User: A tryptophan sits in a loop beside the helices that form this site on a DinB-like domain-containing protein from Flavobacteriaceae. How does a small binder fit against that surface?

The target is: MNKLIDKLIESFEGTPWFGDALMIKLNMLDYKLVNETLVNSNNSIAIIVQHIINWRIFVLEKLEGNQFFDIEMNSKNDWTKITIQNKKEWDELLNKLTSTQNKLIKTLKTQNNDKLLKNMVSGRTYNFEYLIEGIIQHDIYHLGQIGLLYAQLKQ

The starting minibinder, 82 residues long, is: GYPEVLEQIAAIFNRLGKVFEKSPSPYLRKAASAIQERINDANIVYQESEPGSPEQEAALEALEGARDELQDVLDEAEEALQ

Computed backbone of the complex, before any changes:
Amino acid sequence: MNKLIDKLIESFEGTPWFGDALMIKLNMLDYKLVNETLVNSNNSIAIIVQHIINWRIFVLEKLEGNQFFDIEMNSKNDWTKITIQNKKEWDELLNKLTSTQNKLIKTLKTQNNDKLLKNMVSGRTYNFEYLIEGIIQHDIYHLGQIGLLYAQLKQ
Amino acid sequence: GYPEVLEQIAAIFNRLGKVFEKSPSPYLRKAASAIQERINDANIVYQESEPGSPEQEAALEALEGARDELQDVLDEAEEALQ
């Protein structure tokens, strides 16, 4: 459990080897670009951040034993169409991301039990270890995706 | 494996972002965007596939191939910057 928690923190706000952590990138960027997409792309930076939040909420609900909570692929609970109107709304989205991360880390520390990691996630074919590893990998992918997307939009 | 491939892709994405901030290269940006789309598609298949399934293994192989192509684009972009 502790190694998974450390990896979640490192990619989120630490110093990963592959580049700046997620919150470093998000706090540095110009919020005026977060609704823009590349040609033939459907997901803005803002939508990707909400997607990261959505999957943290999935983990939290499953850790709390909510067997009926689920995210359907490509549904509004997976990819939520949002638009950021001003700086305040961007800051609120980042605060929601940070708040959700803090709840996740606190919950995992409280349930710091390696037996929990072997429990199957209700409605899925994998256990909590696979799910939490998946969230770490999901973060690593999306932080890279956001970084390149932003650089392409800034030109 | 998958975790290491994703870290390598993220590193290449980060370096490409920095290179593209310094030098406009429409051809290389277009090539990077096409490979990025392929990576996104393969990663979705990986995440949606049953753990250990042939579909998941094929998606990982596609990610590895796309990573290597993206590294080639990065190498060309860094060379052009010199």

Reply: Its first helix lies against the target's W17 and F18 and along the helix carrying Q137, Y141 and L148. Its second helix also meets Y141 and L148, while a loop and the third helix reach the target's Y130. All structures and binding effects here come from prediction, with no laboratory measurement behind them. Each step makes replacements in the binder and is compared with the template, the best design so far.

User: What happens with P3→R and R29→E?

Reply: Computed binding is about unchanged, so the template stays. In helix 1, P3 only grazes the target's Q137, whereas arginine lies against Q137 and I140 and forms a salt bridge with E133, though close to the like-charged K7. In helix 2, glutamate keeps R29's hydrogen bond to the target's Q155 but drops the one to Q152. These changes may cancel out.

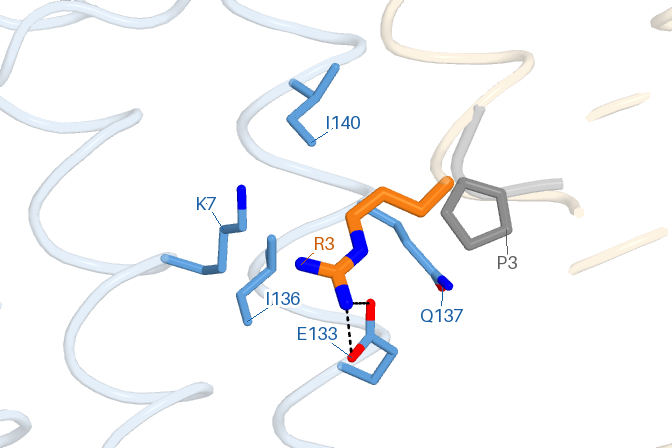
P3→R near the target's K7, E133, Q137 and I140, with the old side chain gray, the new one orange and target residues blue. Throughout, dashed lines are the polar contacts of just the one model drawn; only those that persist from model to model count as bonds in the text.

User: And P3→E together with E7→R?

Reply: That is a predicted gain, and both replacements enter the template. E3 forms a salt bridge with the target's K7 and rests on Q137 and I140. Next along that face of helix 1, R7 gives up glutamate's hydrogen bond to the target's W17 and comes near the positive K7, but still covers W17, F18 and I140. The salt bridge is a plausible benefit, although neither replacement is tested alone.

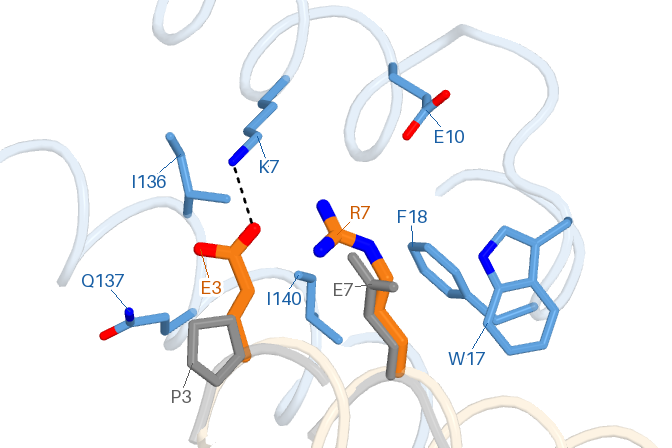
P3→E and E7→R beside the target's K7, W17, F18, Q137 and I140.

User: How do G17→M and F20→S fare?

Reply: Computed binding goes down sharply. In the template, these helix 1 positions face the target's L148, G17 lightly and F20 with its ring. The binder now adopts another pose, with M17 against the target's F68 and D70 and S20 against F68. Crowding at one position or lost hydrophobic surface at the other could be responsible.

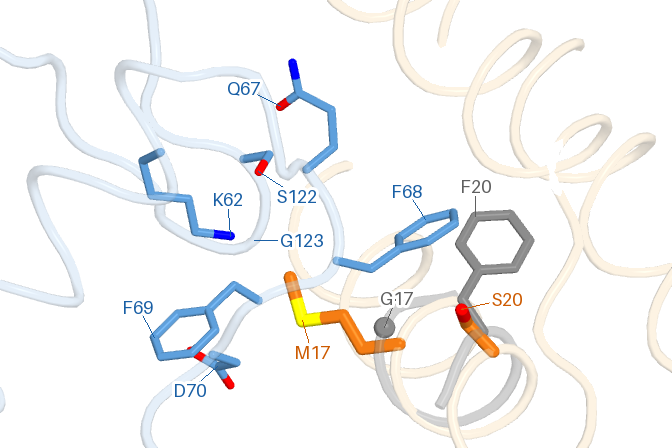
G17→M and F20→S near the target's F68 and D70, with the old binder overlaid on the new pose.

User: What about R29→S with E48→M, both in helix 2?

Reply: The calculation disfavors the pair. Serine trades arginine's contact with the target's Q155 for hydrogen bonds to Q152, and methionine touches the target's M73 just as glutamate does. Farther off, the binder's R7 and A10 leave the target's F18, and A11 leaves W17. That looser fit on the aromatic loop may outweigh the new bonds.

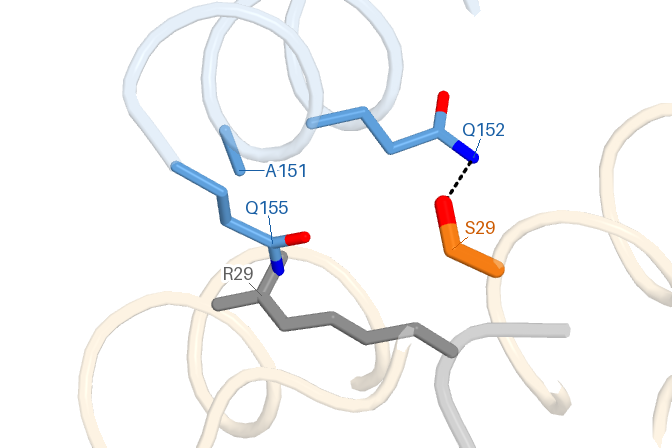
R29→S beside the target's A151, Q152 and Q155.

User: What does Q36→R do by itself?

Reply: It brings a large predicted loss. Q36, in helix 2, only brushes the target's Y141, Q145 and L148, while arginine ends up at Q67, on another part of the target. A longer, charged side chain probably fits poorly in the original space, so a light contact need not mean a position is free to change.

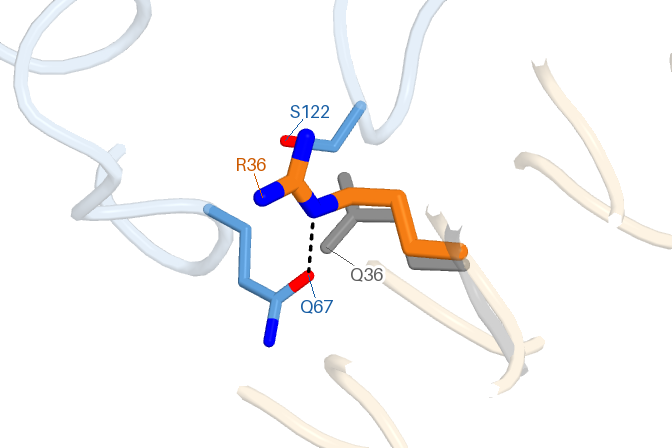
Q36→R near the target's Q67 and S122, with the old binder overlaid on the new pose.

User: Suppose the step is R7→A and Q47→N.

Reply: This is predicted to destabilize the complex greatly. R7 spans the target's W17, F18 and I140, but alanine has only a faint contact with T125, away from that patch. Position 47, in helix 2, has no consistent target contact in either form. Losing the long side chain at 7 is the likelier cause, though it is not isolated.

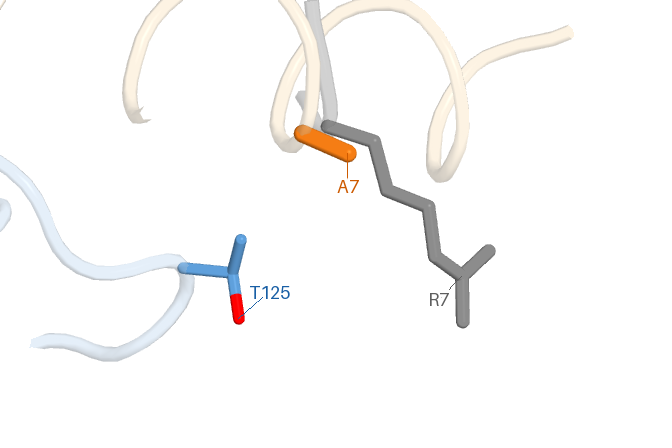
R7→A near the target's T125, with the old binder overlaid on the new pose.

User: How about N14→S plus R29→Y?

Reply: The pair is strongly disfavored by the calculation. N14, in helix 1, sits on the target's G19 and hydrogen-bonds to K25; the shorter serine hardly reaches either. Tyrosine extends position 29's contact from the target's Q155 to A151 and Q152, and bonds to the A151 backbone. The binder's F13 also loses the target's Q145. The added contacts apparently fail to compensate.

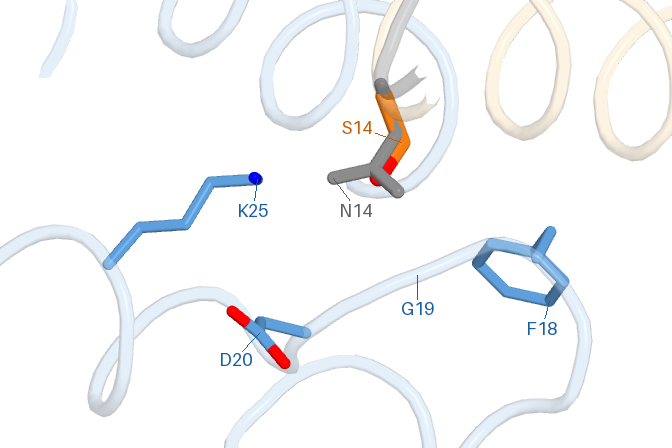
N14→S beside the target's F18, G19, D20 and K25.

User: What comes of A11→E and P51→E?

Reply: Computed binding falls a long way. A11, in helix 1, nestles against the target's W17 and F18, and glutamate keeps only W17. The binder's loop residue P51 rests on the target's Y130, a contact glutamate abandons. E3's salt bridge to the target's K7 goes too. Both replacements put charge where a compact nonpolar residue meets an aromatic ring, which is probably unhelpful.

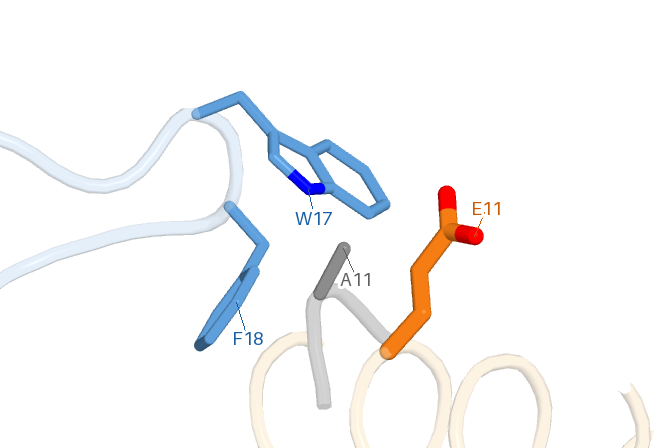
A11→E next to the target's W17 and F18.

User: And if L16→S accompanies Q36→R?

Reply: The result is a large predicted loss. L16, in helix 1, and Q36 both lightly touch the target's L148. In the altered pose, serine meets the target's F68 and arginine meets Q67. Because Q36→R alone is already strongly disfavored, this says little about serine beyond its failure to rescue the design.

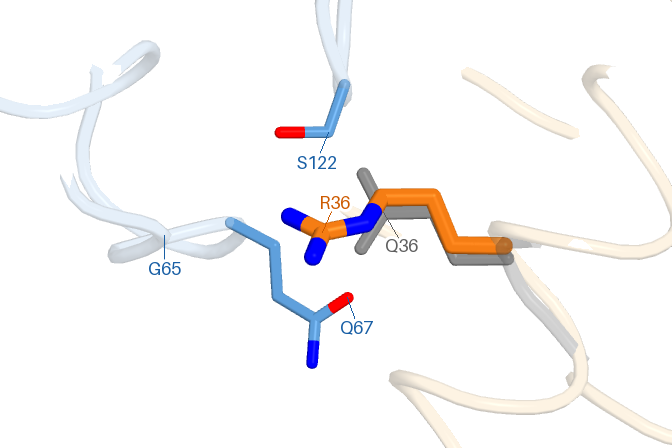
Q36→R near the target's G65, Q67 and S122, with the old binder overlaid on the new pose.

User: Where do F13→I and P51→M lead?

Reply: The calculation is essentially neutral, and the template is kept. F13, in helix 1, covers the target's Y141, G144, Q145 and L148; isoleucine holds G144 and L148 and adds G147. Methionine takes over proline's contact with the target's Y130. The binder's F20 leaves L148, but A11 gains a backbone hydrogen bond to the target's F18. Staying nonpolar may be why both replacements are tolerated.

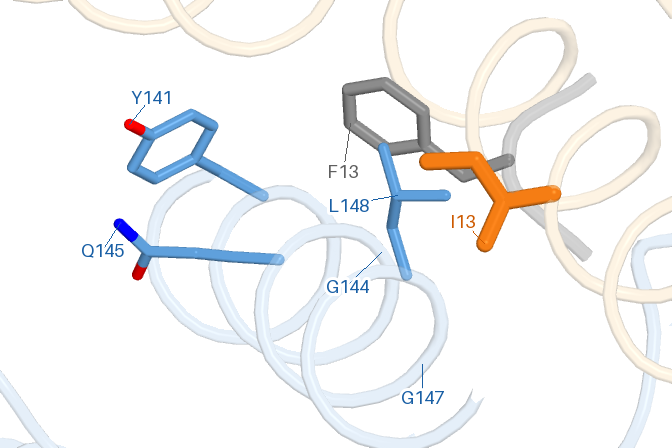
F13→I among the target's Y141, G144, Q145, G147 and L148.

User: What is the effect of R7→I with A11→F?

Reply: Computed binding goes down. Isoleucine retains the target's W17 and I140 but, unlike arginine, misses F18. Phenylalanine touches W17 and F18, as alanine already does, and the binder's A10 loses F18. Extra bulk at 11 may hold the helix off the loop, or isoleucine may lack the reach.

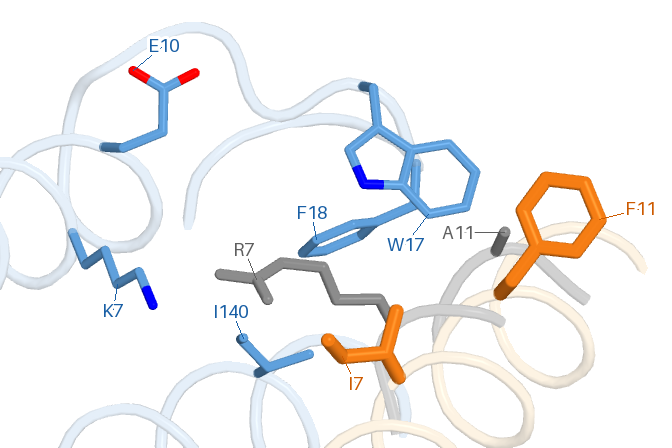
R7→I and A11→F beside the target's K7, W17, F18 and I140.

User: What about L6→I alone?

Reply: It is predicted to stabilize the complex and joins the template. Leucine, in helix 1, touches the target's Q137 and Y141; isoleucine keeps both and adds I140. The binder's R7 and Q36 gain hydrogen bonds to the target's Q137 and Q152, respectively, although E3 comes near the like-charged E133. Branching closer to the backbone seems to suit this surface.

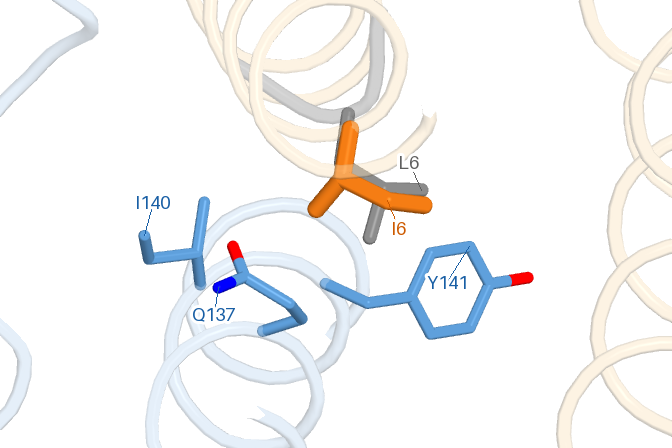
L6→I against the target's Q137, I140 and Y141.

User: How does A34→E with Q56→R turn out?

Reply: There is a large predicted loss. Position 34, in helix 2, makes no lasting target contact before or after. In helix 3, arginine preserves glutamine's hydrogen bond to the target's Y130. Elsewhere, the binder's I6 and R7 lose their hold on the target's Q137, and F20 loses a backbone bond to Q155. The contacts at the replaced positions do not explain this.

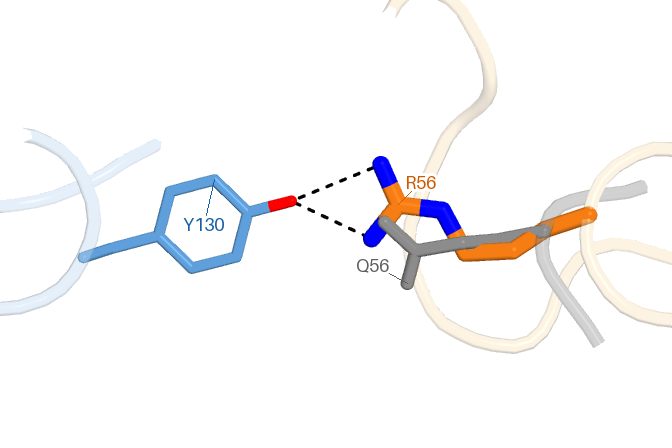
Q56→R beside the target's Y130.

User: And P24→T with Q56→Y?

Reply: Computed binding drops steeply. P24, in a binder loop, touches the target's Q155, and threonine does not. Tyrosine at 56 only skims the target's Y130, without glutamine's hydrogen bond, and the binder's E3 and R7 lose contacts with the target's Q137. Both larger residues tried at 56 accompany losses, suggesting that glutamine fits better, but neither is tested alone.

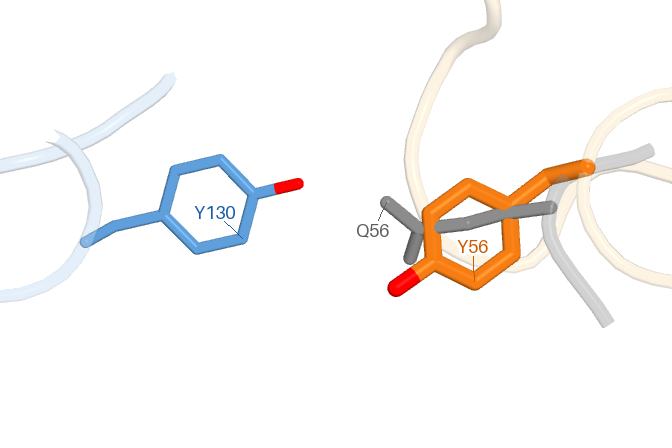
Q56→Y beside the target's Y130.

User: What follows from Q8→F and N40→L?

Reply: They are predicted to destabilize the complex. Phenylalanine turns a glancing helix 1 contact with the target's W17 into a fuller one. In helix 2, leucine lies against the target's Y141 but cannot make asparagine's side-chain hydrogen bond to it. The binder's Q36 also loses its bond to the target's Q152. Added hydrophobic contact seems a poor exchange for these polar links.

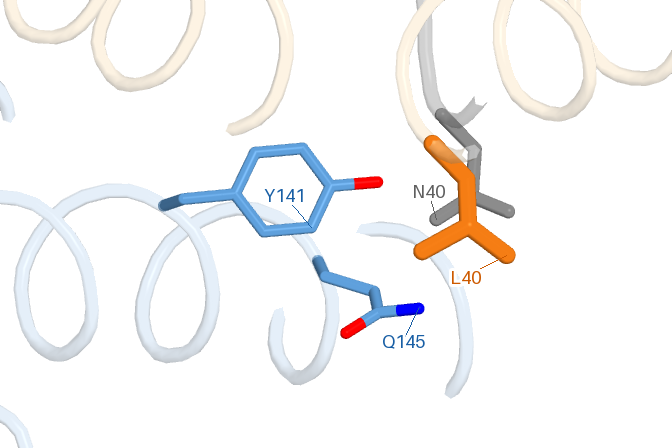
N40→L near the target's Y141 and Q145.

User: What if the replacements are A10→V and F20→H?

Reply: The calculation heavily disfavors them. In helix 1, A10 fits against the target's F18 and I140, and F20 against L148. The pose changes, taking valine to the target's G123, R124 and T125 and histidine to F68. Valine may be too bulky, or histidine too polar. Both steps that replace F20 displace the binder, though each includes another replacement.

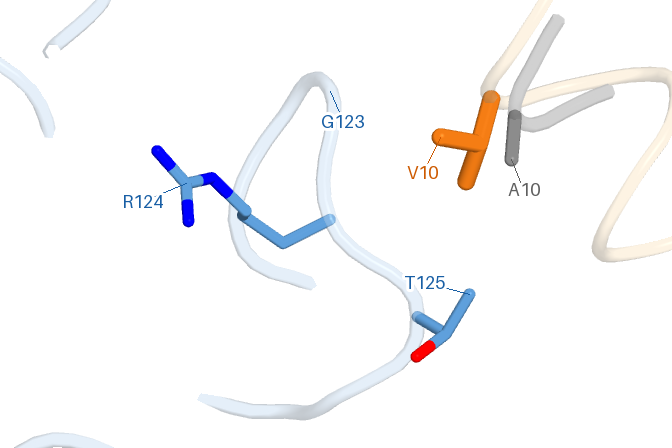
A10→V near the target's G123, R124 and T125, with the old binder overlaid on the new pose.

User: How does N40→D do?

Reply: It gives a predicted loss. Aspartate keeps hydrogen bonding to the target's Y141 and adds Q145, yet the binder's A10 loses the target's F18 and Q36 loses its bond to Q152. Placing a charge in the interface may cost more than the extra bonding returns. Taken with the leucine result, this suggests a preference for a neutral polar residue.

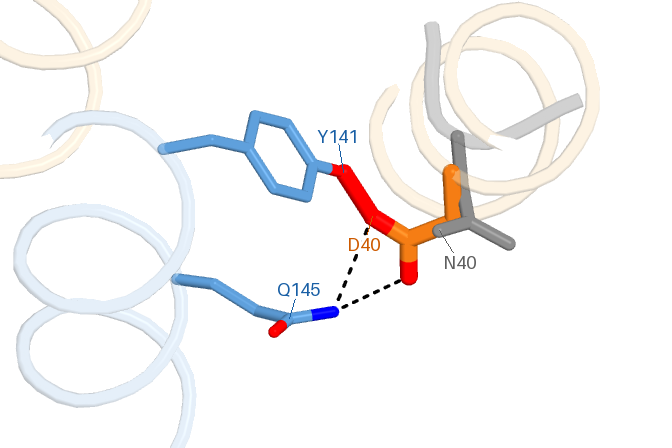
N40→D near the target's Y141 and Q145.

User: And P24→G with E76→D?

Reply: Computed binding goes up, and both replacements pass into the template. Glycine gives up proline's contact with the target's Q155, position 76 in helix 3 has no stable target contact either way, and the binder's N43 leaves the target's Y141. The contacts do not account for the gain; a more flexible loop is only one possibility.

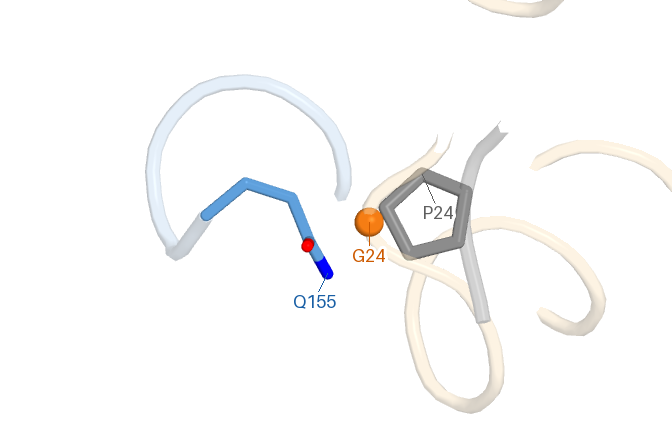
P24→G near the target's Q155.

User: Which design comes out best overall?

Reply: The one carrying P3→E, L6→I, E7→R, P24→G and E76→D. It shows a large predicted gain over the start, with a confidently modelled interface.

Its sequence is: GYEEVIRQIAAIFNRLGKVFEKSGSPYLRKAASAIQERINDANIVYQESEPGSPEQEAALEALEGARDELQDVLDDAEEALQ

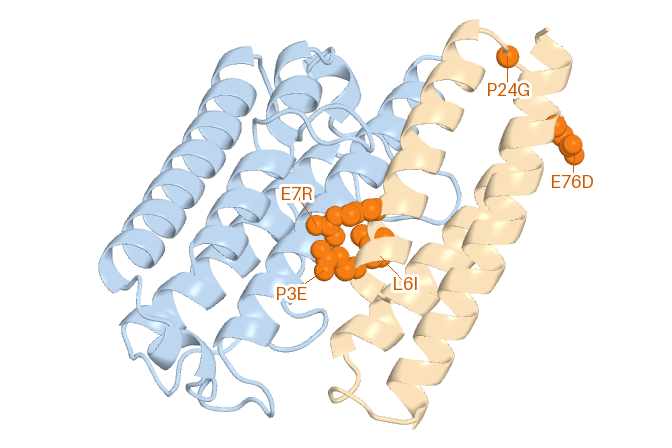
The whole final complex, with the target pale blue, the binder pale orange and side chains that differ from the start as orange spheres.

User: What does this target want from a binder?

Reply: The predictions favor a closely fitted first helix. That means glutamate at binder position 3 for the target's K7, isoleucine at 6 for Q137, I140 and Y141, and a long side chain such as arginine at 7, across W17 and F18. They favor small alanines at 10 and 11 against that aromatic loop, asparagine at 14 beside G19, and hydrophobic residues at 13 and 20 over the target's L148.

Beyond that helix, they favor neutral amides at binder positions 36, 40 and 56, bonding to the target's Q152, Y141 and Y130, respectively, and a nonpolar residue at 51. The clearest things to avoid are arginine at 36 and aspartate at 40, each disfavored alone. Paired replacements also argue, less firmly, against shortening 7 or 14, enlarging 10, 11 or 56, and putting a polar residue at 20.